Nanobody design against a Clostridium XRE-family regulator

A histidine sits on one of the helices that make up this binding site, on a surface that mixes charged and hydrophobic side chains. The target is a Clostridium transcriptional regulator with an XRE-family helix-turn-helix domain, and the sequence shown may be only one domain of it. Every structure and every effect on binding described here comes from computation, with no experiment behind it.

Target: MSKLRQLRNHQGKTRKFVAKGLGVTPDHLSNIERGSTPLNLIQIKKLAQIYNVSFSEMAEIALITFERRELDD

Starting nanobody: QVQLVESGGGLVQAGGSLKVSCAASGRTVSDLSMAWFRQAPGKEREFVSGINRAGTIKYADSVKGRFTISRDNTKNTVSLQMDSLKPEDTAVYYCAASRINLNSLGVIVLYDYWGQGTQVTVSS

Computed backbone of the complex, before any changes:
């Protein structure tokens, strides 16, 4: 499970809730969480606010998720 | 690639003191965010204290003023000095590390490297 998905699950947030906050579909969020689609800087800022972590923490989590792509199952 | 080994656990009387240490290998402790978590039987693992790469320190409210975290770059260790111990401090204490410079030191899923734990038992 990717770090992005682990963080969302840890905070008890649904894909639908987070996707709405990003302005993307839940399926697009799933691709982001798998590392199939990279986050841009604005999306990182929005996720940092949603998850209440610093921008720099979110950026490192996003980078690790993209670099370590998780297989979809 | 990062290995963590805890030591220093044991049995101590209530009101006593104990120091647990975490030896890191594979990476310098100043390049890690490191934390202590603890788990009592039948309970979830909970944050105790952490120190990030920048040297920012945080404590759980339940241990503030009693526990002190410190980092020793020469020995490549992070230690937790536990004073005024109470029976509710009884737990297995785990050392954890992340390569991320964490501000959210209490968020357990952000830690990738874990030690095997050391038992701390505080008798009344």
């Amino acid at each position: 499970m990717s770090k992005l998905r682990q963080l969302r699950n840890h905070q008890g947030k649904t894909r639908k809730f987070v996707a709405k906050g990003l302005g993307v579909t839940p399926d697009h969020l799933s691709n982001i969480e798998r590392g199939s689609t990279p986050l841009n800087l604005i999306q990182i800022k929005k996720l940092a606010q949603i998850y209440n972590v610093s921008f720099s923490e979110m950026a490192e989590i996003a980078l690790i998720t993209f670099e370590r792509r998780e297989l979809d199952d | 690639q990062v290995q963590l080994v805890e030591s220093g656990g044991g049995l101590v009387q209530a009101g006593g003191s104990l120091k647990v240490s975490c030896a890191a290998s594979g990476r310098t402790v100043s390049d890690l965010s490191m934390a202590w978590f603890r788990q009592a039987p039948g309970k979830e693992r909970e944050f105790v204290s952490g120190i990030n790469r920048a040297g920012t320190i945080k404590y759980a409210d339940s241990v503030k003023g009693r526990f002190t975290i410190s980092r020793d770059n020469t020995k490549n260790t992070v230690s937790l000095q536990m004073d005024s111990l109470k029976p509710e401090d009884t737990a297995v204490y785990y050392c954890a590390a992340s390569r991320i410079n964490l501000n959210s030191l209490g968020v357990i899923v952000l830690y990738d490297y874990w030690g095997q734990g050391t038992q701390v038992t505080v008798s009344s």

Residues are numbered sequentially along each chain, without an antibody numbering scheme. At the start, the nanobody's CDR3 loop runs past the histidine, His10, and also meets the target's Lys3, Gln6, Ser54, Glu57, Glu60, Ile61 and Ile64. Each variant carries one swap in the nanobody and is compared with the parent sequence, meaning the top-ranked design at that point.

Q: What does T56I, in CDR2, do to the starting design?

A: The variant ranks about level with it, and the swap is not kept. Neither threonine nor isoleucine makes a lasting contact with the target, so the added hydrophobic surface seems to have nothing to act on.

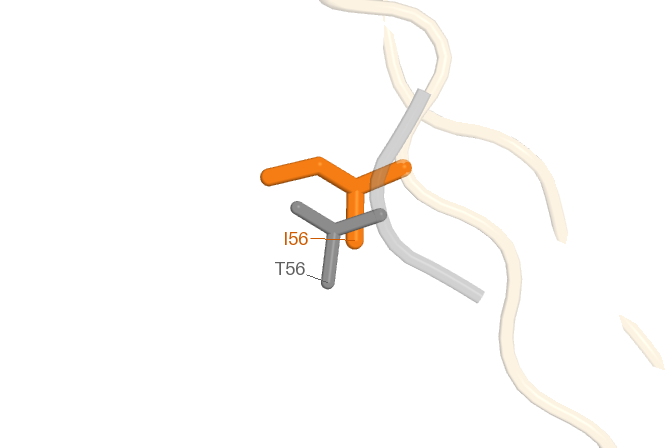
The T56I site, with no target residue near enough to draw; close-ups show the old side chain in gray, the new one in orange and target residues in blue. Only one of the repeated predictions is pictured each time, with dashes for its possible hydrogen bonds; the discussion ignores those that don't recur across predictions.

Q: How does S104R, in CDR3, fare?

A: Predicted affinity is lower. The binder's Ser104 hydrogen-bonds to the target's Glu57 through both backbone and side chain. Arginine might seem a natural partner for glutamate, but this variant cannot be placed on the target with confidence. A short hydroxyl side chain may simply fit the spacing better.

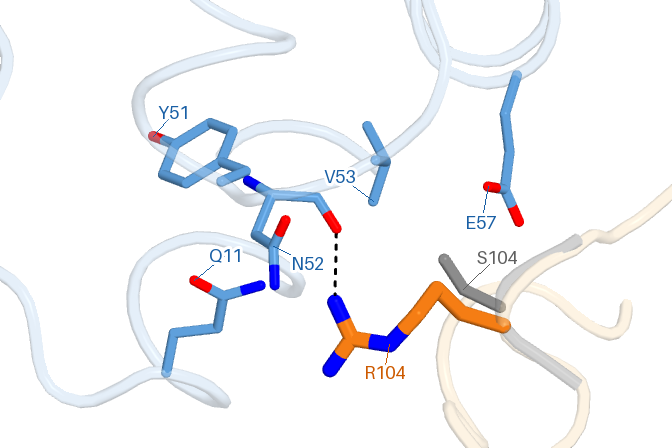
S104R with target residues Gln11, Tyr51, Asn52, Val53 and Glu57.

Q: What follows from Y111V, further along CDR3?

A: The swap is expected to hurt. The binder's Tyr111 only grazes the target's Lys3, yet with valine the binding mode becomes uncertain. So faint a contact does not explain the loss; the ring may help support the loop.

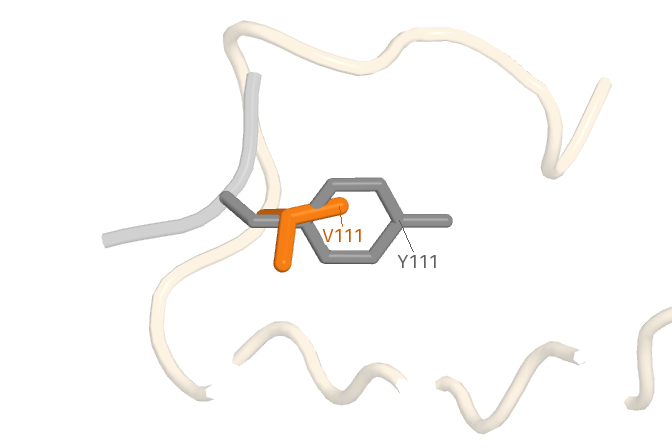
The Y111V site, with no target residue near enough to draw.

Q: How does R53K, in CDR2, compare with the parent sequence?

A: Predicted binding is essentially unchanged, and arginine stays. The binder's Arg53 just brushes the target's Glu60. Lysine keeps the positive charge but has no consistent partner, while the backbone of the binder's Asn101 gains a hydrogen bond to Glu60. These small differences bring no net gain.

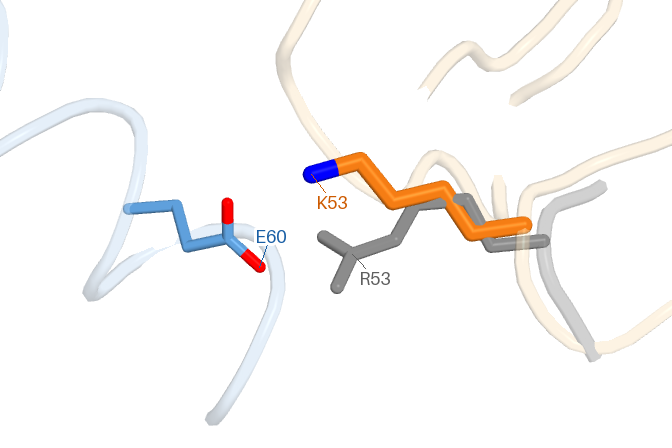
R53K with the target's Glu60.

Q: What happens with V107W, in CDR3?

A: This variant is a poorer predicted binder. The binder's Val107 rests against the target's His10, whereas tryptophan leaves the model without a reliable arrangement of the two proteins. The broad, rigid indole is probably too much for the space.

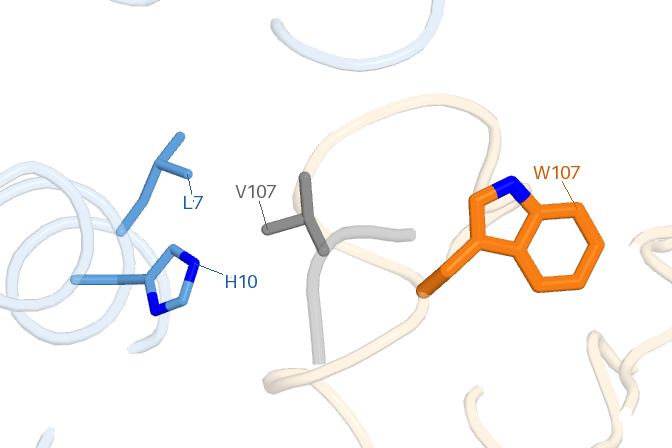
V107W with target residues Leu7 and His10.

Q: And V107I, at the same position?

A: The modelled interface improves, and this variant becomes the parent sequence. Isoleucine keeps valine's contact with the target's His10 and also reaches Leu7. One extra carbon plausibly extends the hydrophobic contact while preserving a compact, branched shape.

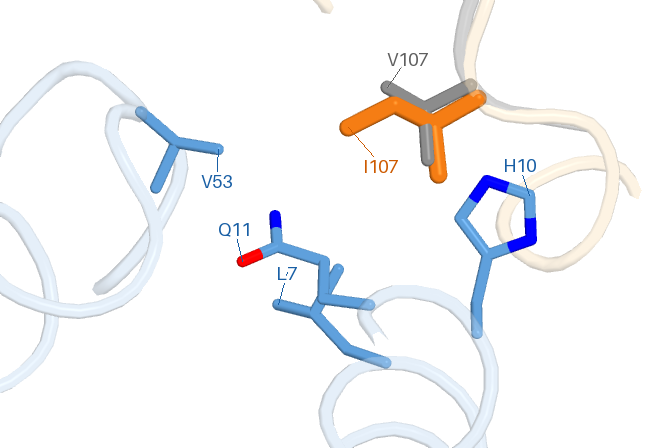
V107I with target residues Leu7, His10, Gln11 and Val53.

Q: What is the effect of Y111I, in CDR3?

A: It ranks lower. The light touch of the binder's Tyr111 on the target's Lys3 gives way to a complex that cannot be modelled with confidence, as with valine. Neither branched aliphatic residue stands in for tyrosine, which suggests that the ring or its hydroxyl has a structural role.

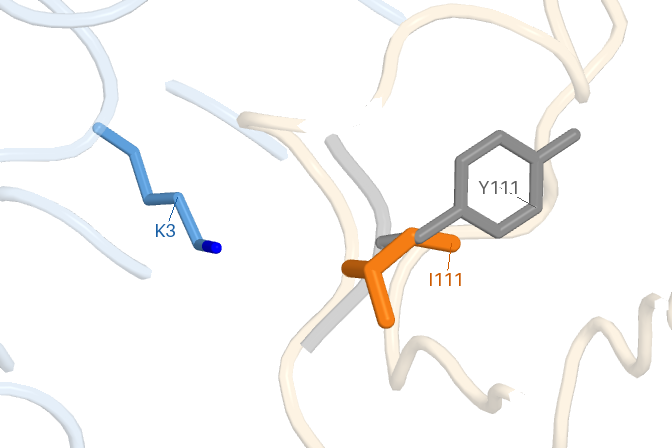
Y111I with the target's Lys3.

Q: How does the design respond to L110V, in CDR3?

A: The modelled interface deteriorates. In the parent sequence, Leu110 lies against the target's Lys3 and Ile61; with valine, no dependable binding mode emerges. The shorter side chain may be unable to span the gap between the lysine's hydrocarbon stem and the isoleucine.

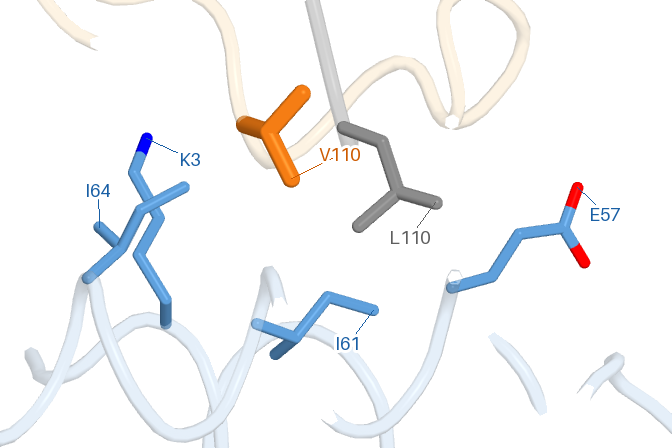
L110V with target residues Lys3, Glu57, Ile61 and Ile64.

Q: What comes of I108L, which exchanges one isomer for another in CDR3?

A: Predicted affinity falls. The binder's Ile108 skims the target's His10, and leucine holds no stable contact at all. A salt bridge appears between the binder's Asp112 and the target's Arg68 but does not compensate. Branching close to the backbone may matter here, though the contacts give little evidence.

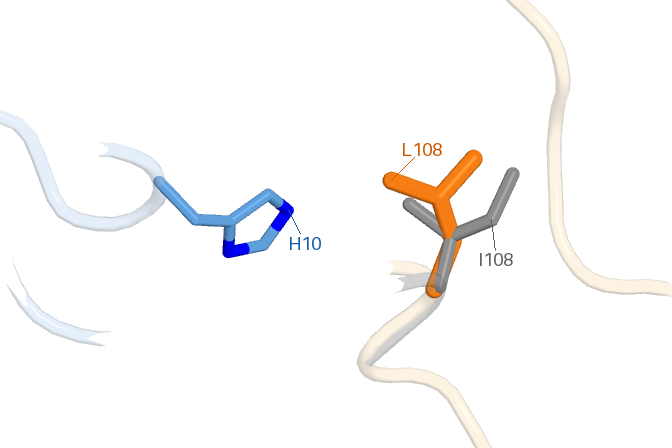
I108L with the target's His10.

Q: Where does N103Y, in CDR3, rank?

A: It comes out about even and is not carried forward. The binder's Asn103 hydrogen-bonds to the target's Ser54 and, through its backbone, to Glu57. Tyrosine keeps the backbone bond and leans on Glu57, but the Ser54 bond disappears, as does the contact of the binder's Leu102 with Glu57. Gains and losses appear to cancel.

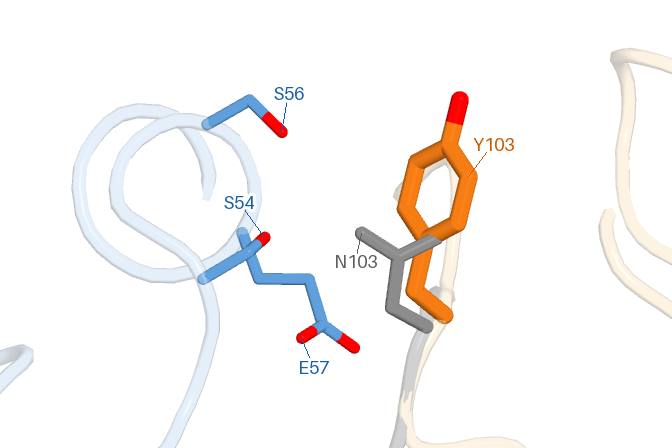
N103Y with target residues Ser54, Ser56 and Glu57.

Q: What does S104R do now that the parent sequence carries Ile107?

A: Again it is expected to hurt. This time the arginine can be placed: it touches the target's Val53, hydrogen-bonds to the backbone of Asn52 and retains its own backbone bond to Glu57. Serine's side-chain bond to Glu57 is gone, with no salt bridge in its place, and the new contacts apparently do not repay that loss.

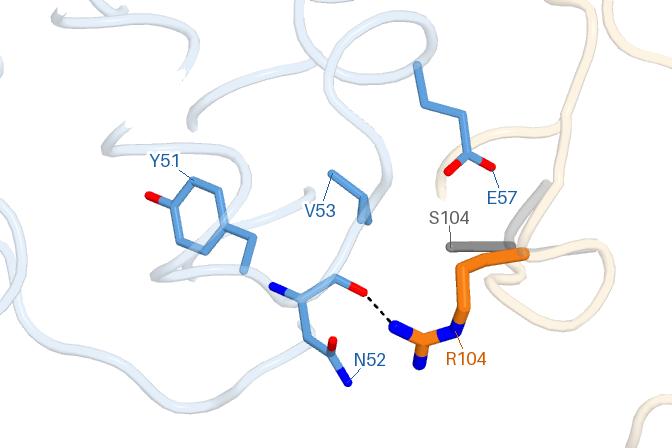
S104R with target residues Tyr51, Asn52, Val53 and Glu57.

Q: What is the result of V109L, in CDR3?

A: The variant is a much poorer predicted binder. The binder's Val109 nestles against the target's Gln6 and His10 while its backbone hydrogen-bonds to Lys3. With leucine, the placement becomes unreliable. A longer side chain could push the loop away from the helix, disturbing the side-chain fit and the backbone bond together.

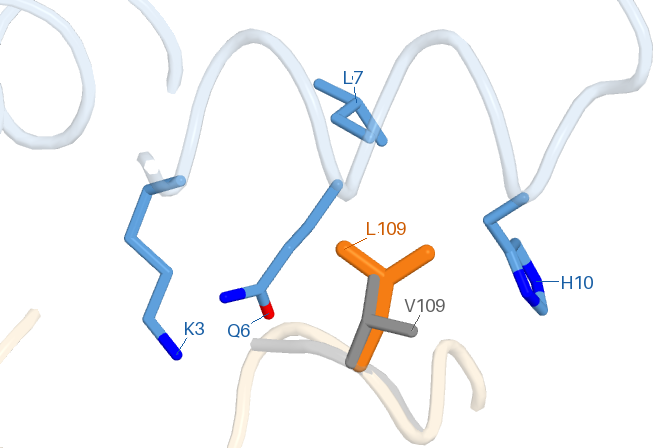
V109L, laid onto the earlier design's pose, with target residues Lys3, Gln6, Leu7 and His10.

Q: How does I100R, in CDR3, affect the design?

A: Predicted affinity is far higher, and this variant is the new parent sequence. The binder's Ile100 lies against the target's Glu60, Ile61 and Ile64. Arginine keeps the Ile64 contact, rests along Glu70 and forms salt bridges with Glu67 and Glu70. Its hydrocarbon stem and charged tip seem well matched to a hydrophobic patch bordered by acids.

The nanobody also shifts on the target. Its Asn103 gives up bonds to Ser54 and Glu57, its Leu102 leaves Glu57, and its Ser104 settles against that glutamate. The backbones of Asn103 and Ser104 now hydrogen-bond to the target's Glu60, so the gain may owe something to the whole rearrangement.

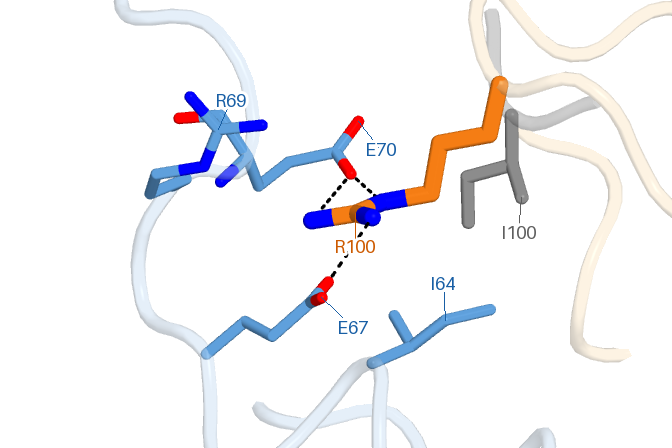
I100R, with the old binder laid onto the new pose, and target residues Ile64, Glu67, Arg69 and Glu70.

Q: What about R99Y, one position earlier in CDR3?

A: It ranks far lower. The binder's Arg99 contacts the target's Leu71 and Asp73 and forms a salt bridge with the latter, while tyrosine merely brushes Arg68. The binder's Leu110 also loses contact with the target's Lys3, although Asp112 gains a salt bridge to Arg68. Removing a positive charge beside the target's acidic tail is a likely cause.

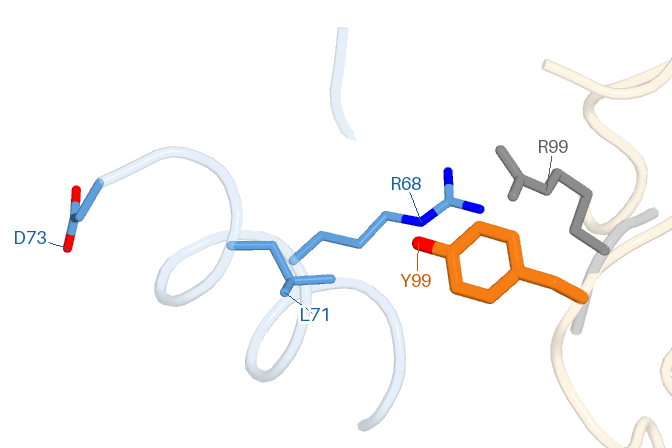
R99Y with target residues Arg68, Leu71 and Asp73.

Q: What does Y113W, at the end of CDR3, bring?

A: The modelled interface deteriorates sharply. The binder's Tyr113 has only a glancing contact with the target's Asp73, and the tryptophan variant finds no trustworthy placement. That contact cannot account for so large an effect, though a bulkier ring might disturb the base of the loop.

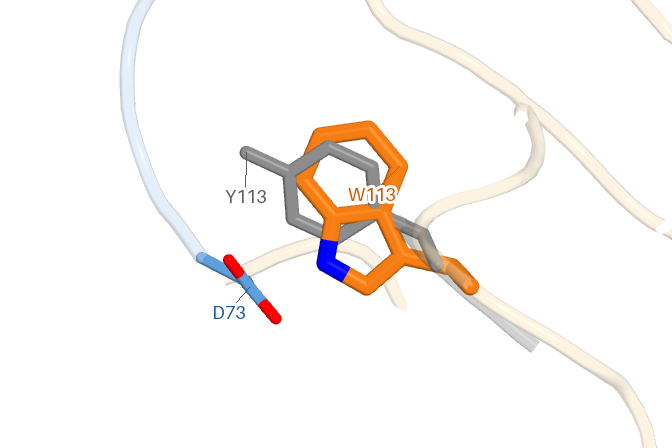
Y113W with the target's Asp73.

Q: How does N103F, in CDR3, perform?

A: This is a better predicted binder, and it takes over as the parent sequence. Phenylalanine preserves Asn103's backbone hydrogen bond to the target's Glu60 and lays its ring against the same residue. Tyrosine made no difference earlier, but it displaced a bond to Ser54 that the shifted pose has already lost. A ring may therefore cost less now, although the two aromatics are never compared in the same parent sequence.

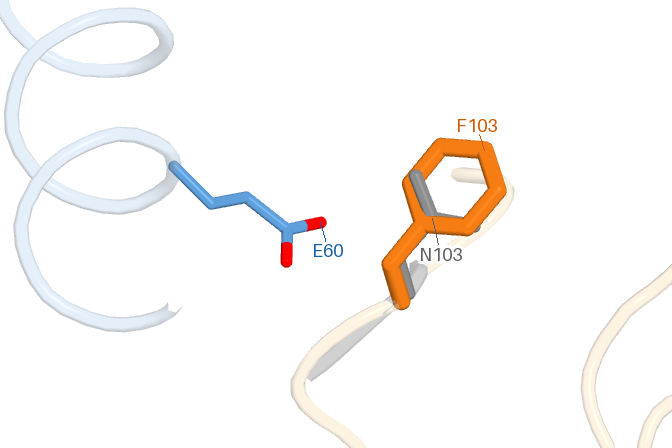
N103F with the target's Glu60.

Q: What happens when I107N puts a polar residue into this part of CDR3?

A: Predicted affinity is much lower. In the shifted pose, the binder's Ile107 sits against the target's Glu57 and Ile61. Asparagine still touches Glu57 and even hydrogen-bonds to it, but it loses Ile61, and the binder's Leu110 comes away from Lys3. Taken with the valine and tryptophan results, this points to a need for a medium-sized hydrophobic side chain.

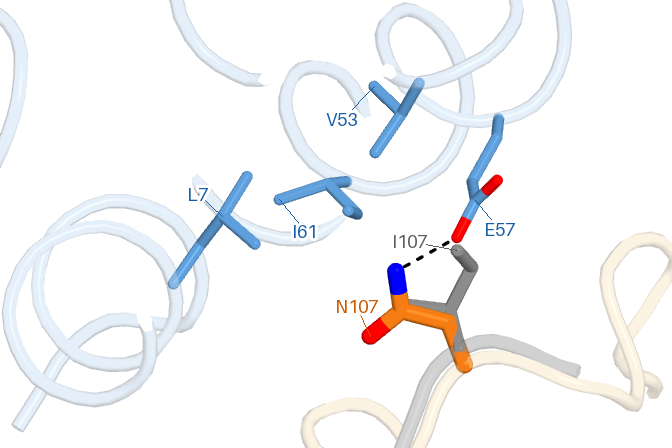
I107N with target residues Leu7, Val53, Glu57 and Ile61.

Q: How does L102Y, in CDR3, turn out?

A: The swap is expected to hurt badly. The binder's Leu102 only skims the target's Glu60 and Ile64, and tyrosine engages both more fully. However, the binder's Phe103 loses its ring contact with Glu60, and Leu110 loses Ile61. The larger side chain seems to make its own contacts at the expense of others.

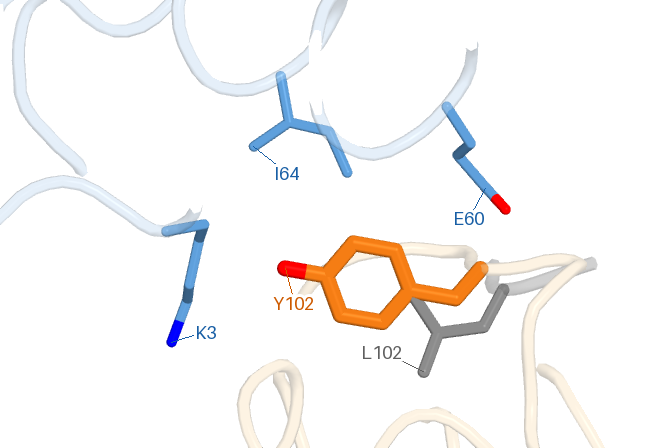
L102Y with target residues Lys3, Glu60 and Ile64.

Q: What does T56I, in CDR2, do in the present parent sequence?

A: The ranking hardly moves, and threonine is retained. As before, neither residue has a lasting partner on the target. The ring of the binder's Phe103 loses contact with the target's Glu60 without a clear penalty, a caution against crediting that contact alone for the gain from N103F.

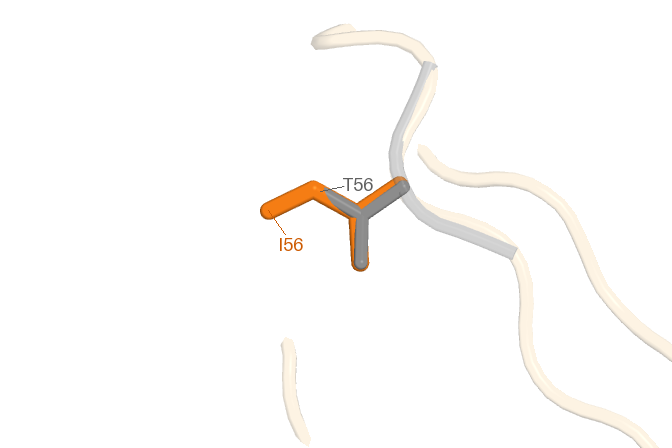
The T56I site, again with no target residue near enough to draw.

The best design overall combines V107I, I100R and N103F. It ranks far higher than the starting nanobody, and its interface is predicted with confidence.

Final nanobody: QVQLVESGGGLVQAGGSLKVSCAASGRTVSDLSMAWFRQAPGKEREFVSGINRAGTIKYADSVKGRFTISRDNTKNTVSLQMDSLKPEDTAVYYCAASRRNLFSLGIIVLYDYWGQGTQVTVSS

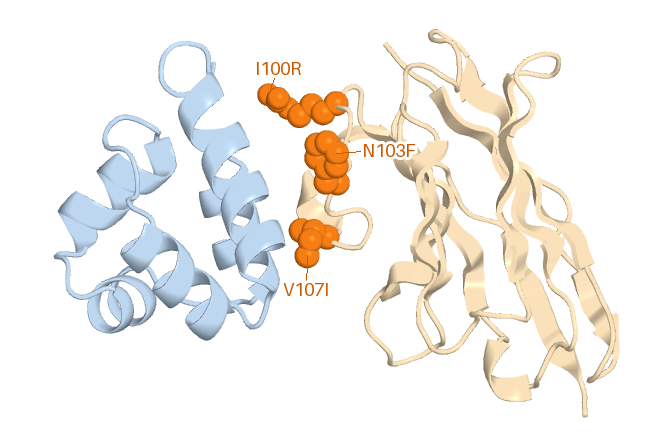
The whole final complex, with the target in pale blue, the binder in pale orange and the side chains that differ from the start as orange spheres.

The predictions favor a binder that works mainly through CDR3, with compact hydrophobic side chains along the target's helices. The binder's Ile107 covers Glu57 and Ile61, Ile108 meets His10, Val109 fits against Gln6, Leu7 and His10, and Leu110 spans Lys3 and Ile61. The target's Lys3 also hydrogen-bonds to the backbone of Val109 and pairs with the binder's Asp112.

On the acidic side of the site, the models favor a long, positive side chain at position 100, where arginine lies along the target's Ile64 and pairs with Glu67. Position 103 suits phenylalanine and position 104 a small hydrogen-bonding serine, both engaging the target's Glu60, while Lys58 in the binder's CDR2 pairs with Glu57. Arginine is also preferred to tyrosine at position 99, although its bridge to the target's Asp73 is not among the final design's contacts.

The predictions argue against extra bulk at binder positions 102, 104, 109 and 113, a very large or polar residue at 107, leucine at 108, a shorter side chain at 110 and a branched aliphatic residue in place of Tyr111. Overall, they favor positive charge where it can reach an acid, and side chains sized to make their own contacts without dislodging their neighbors.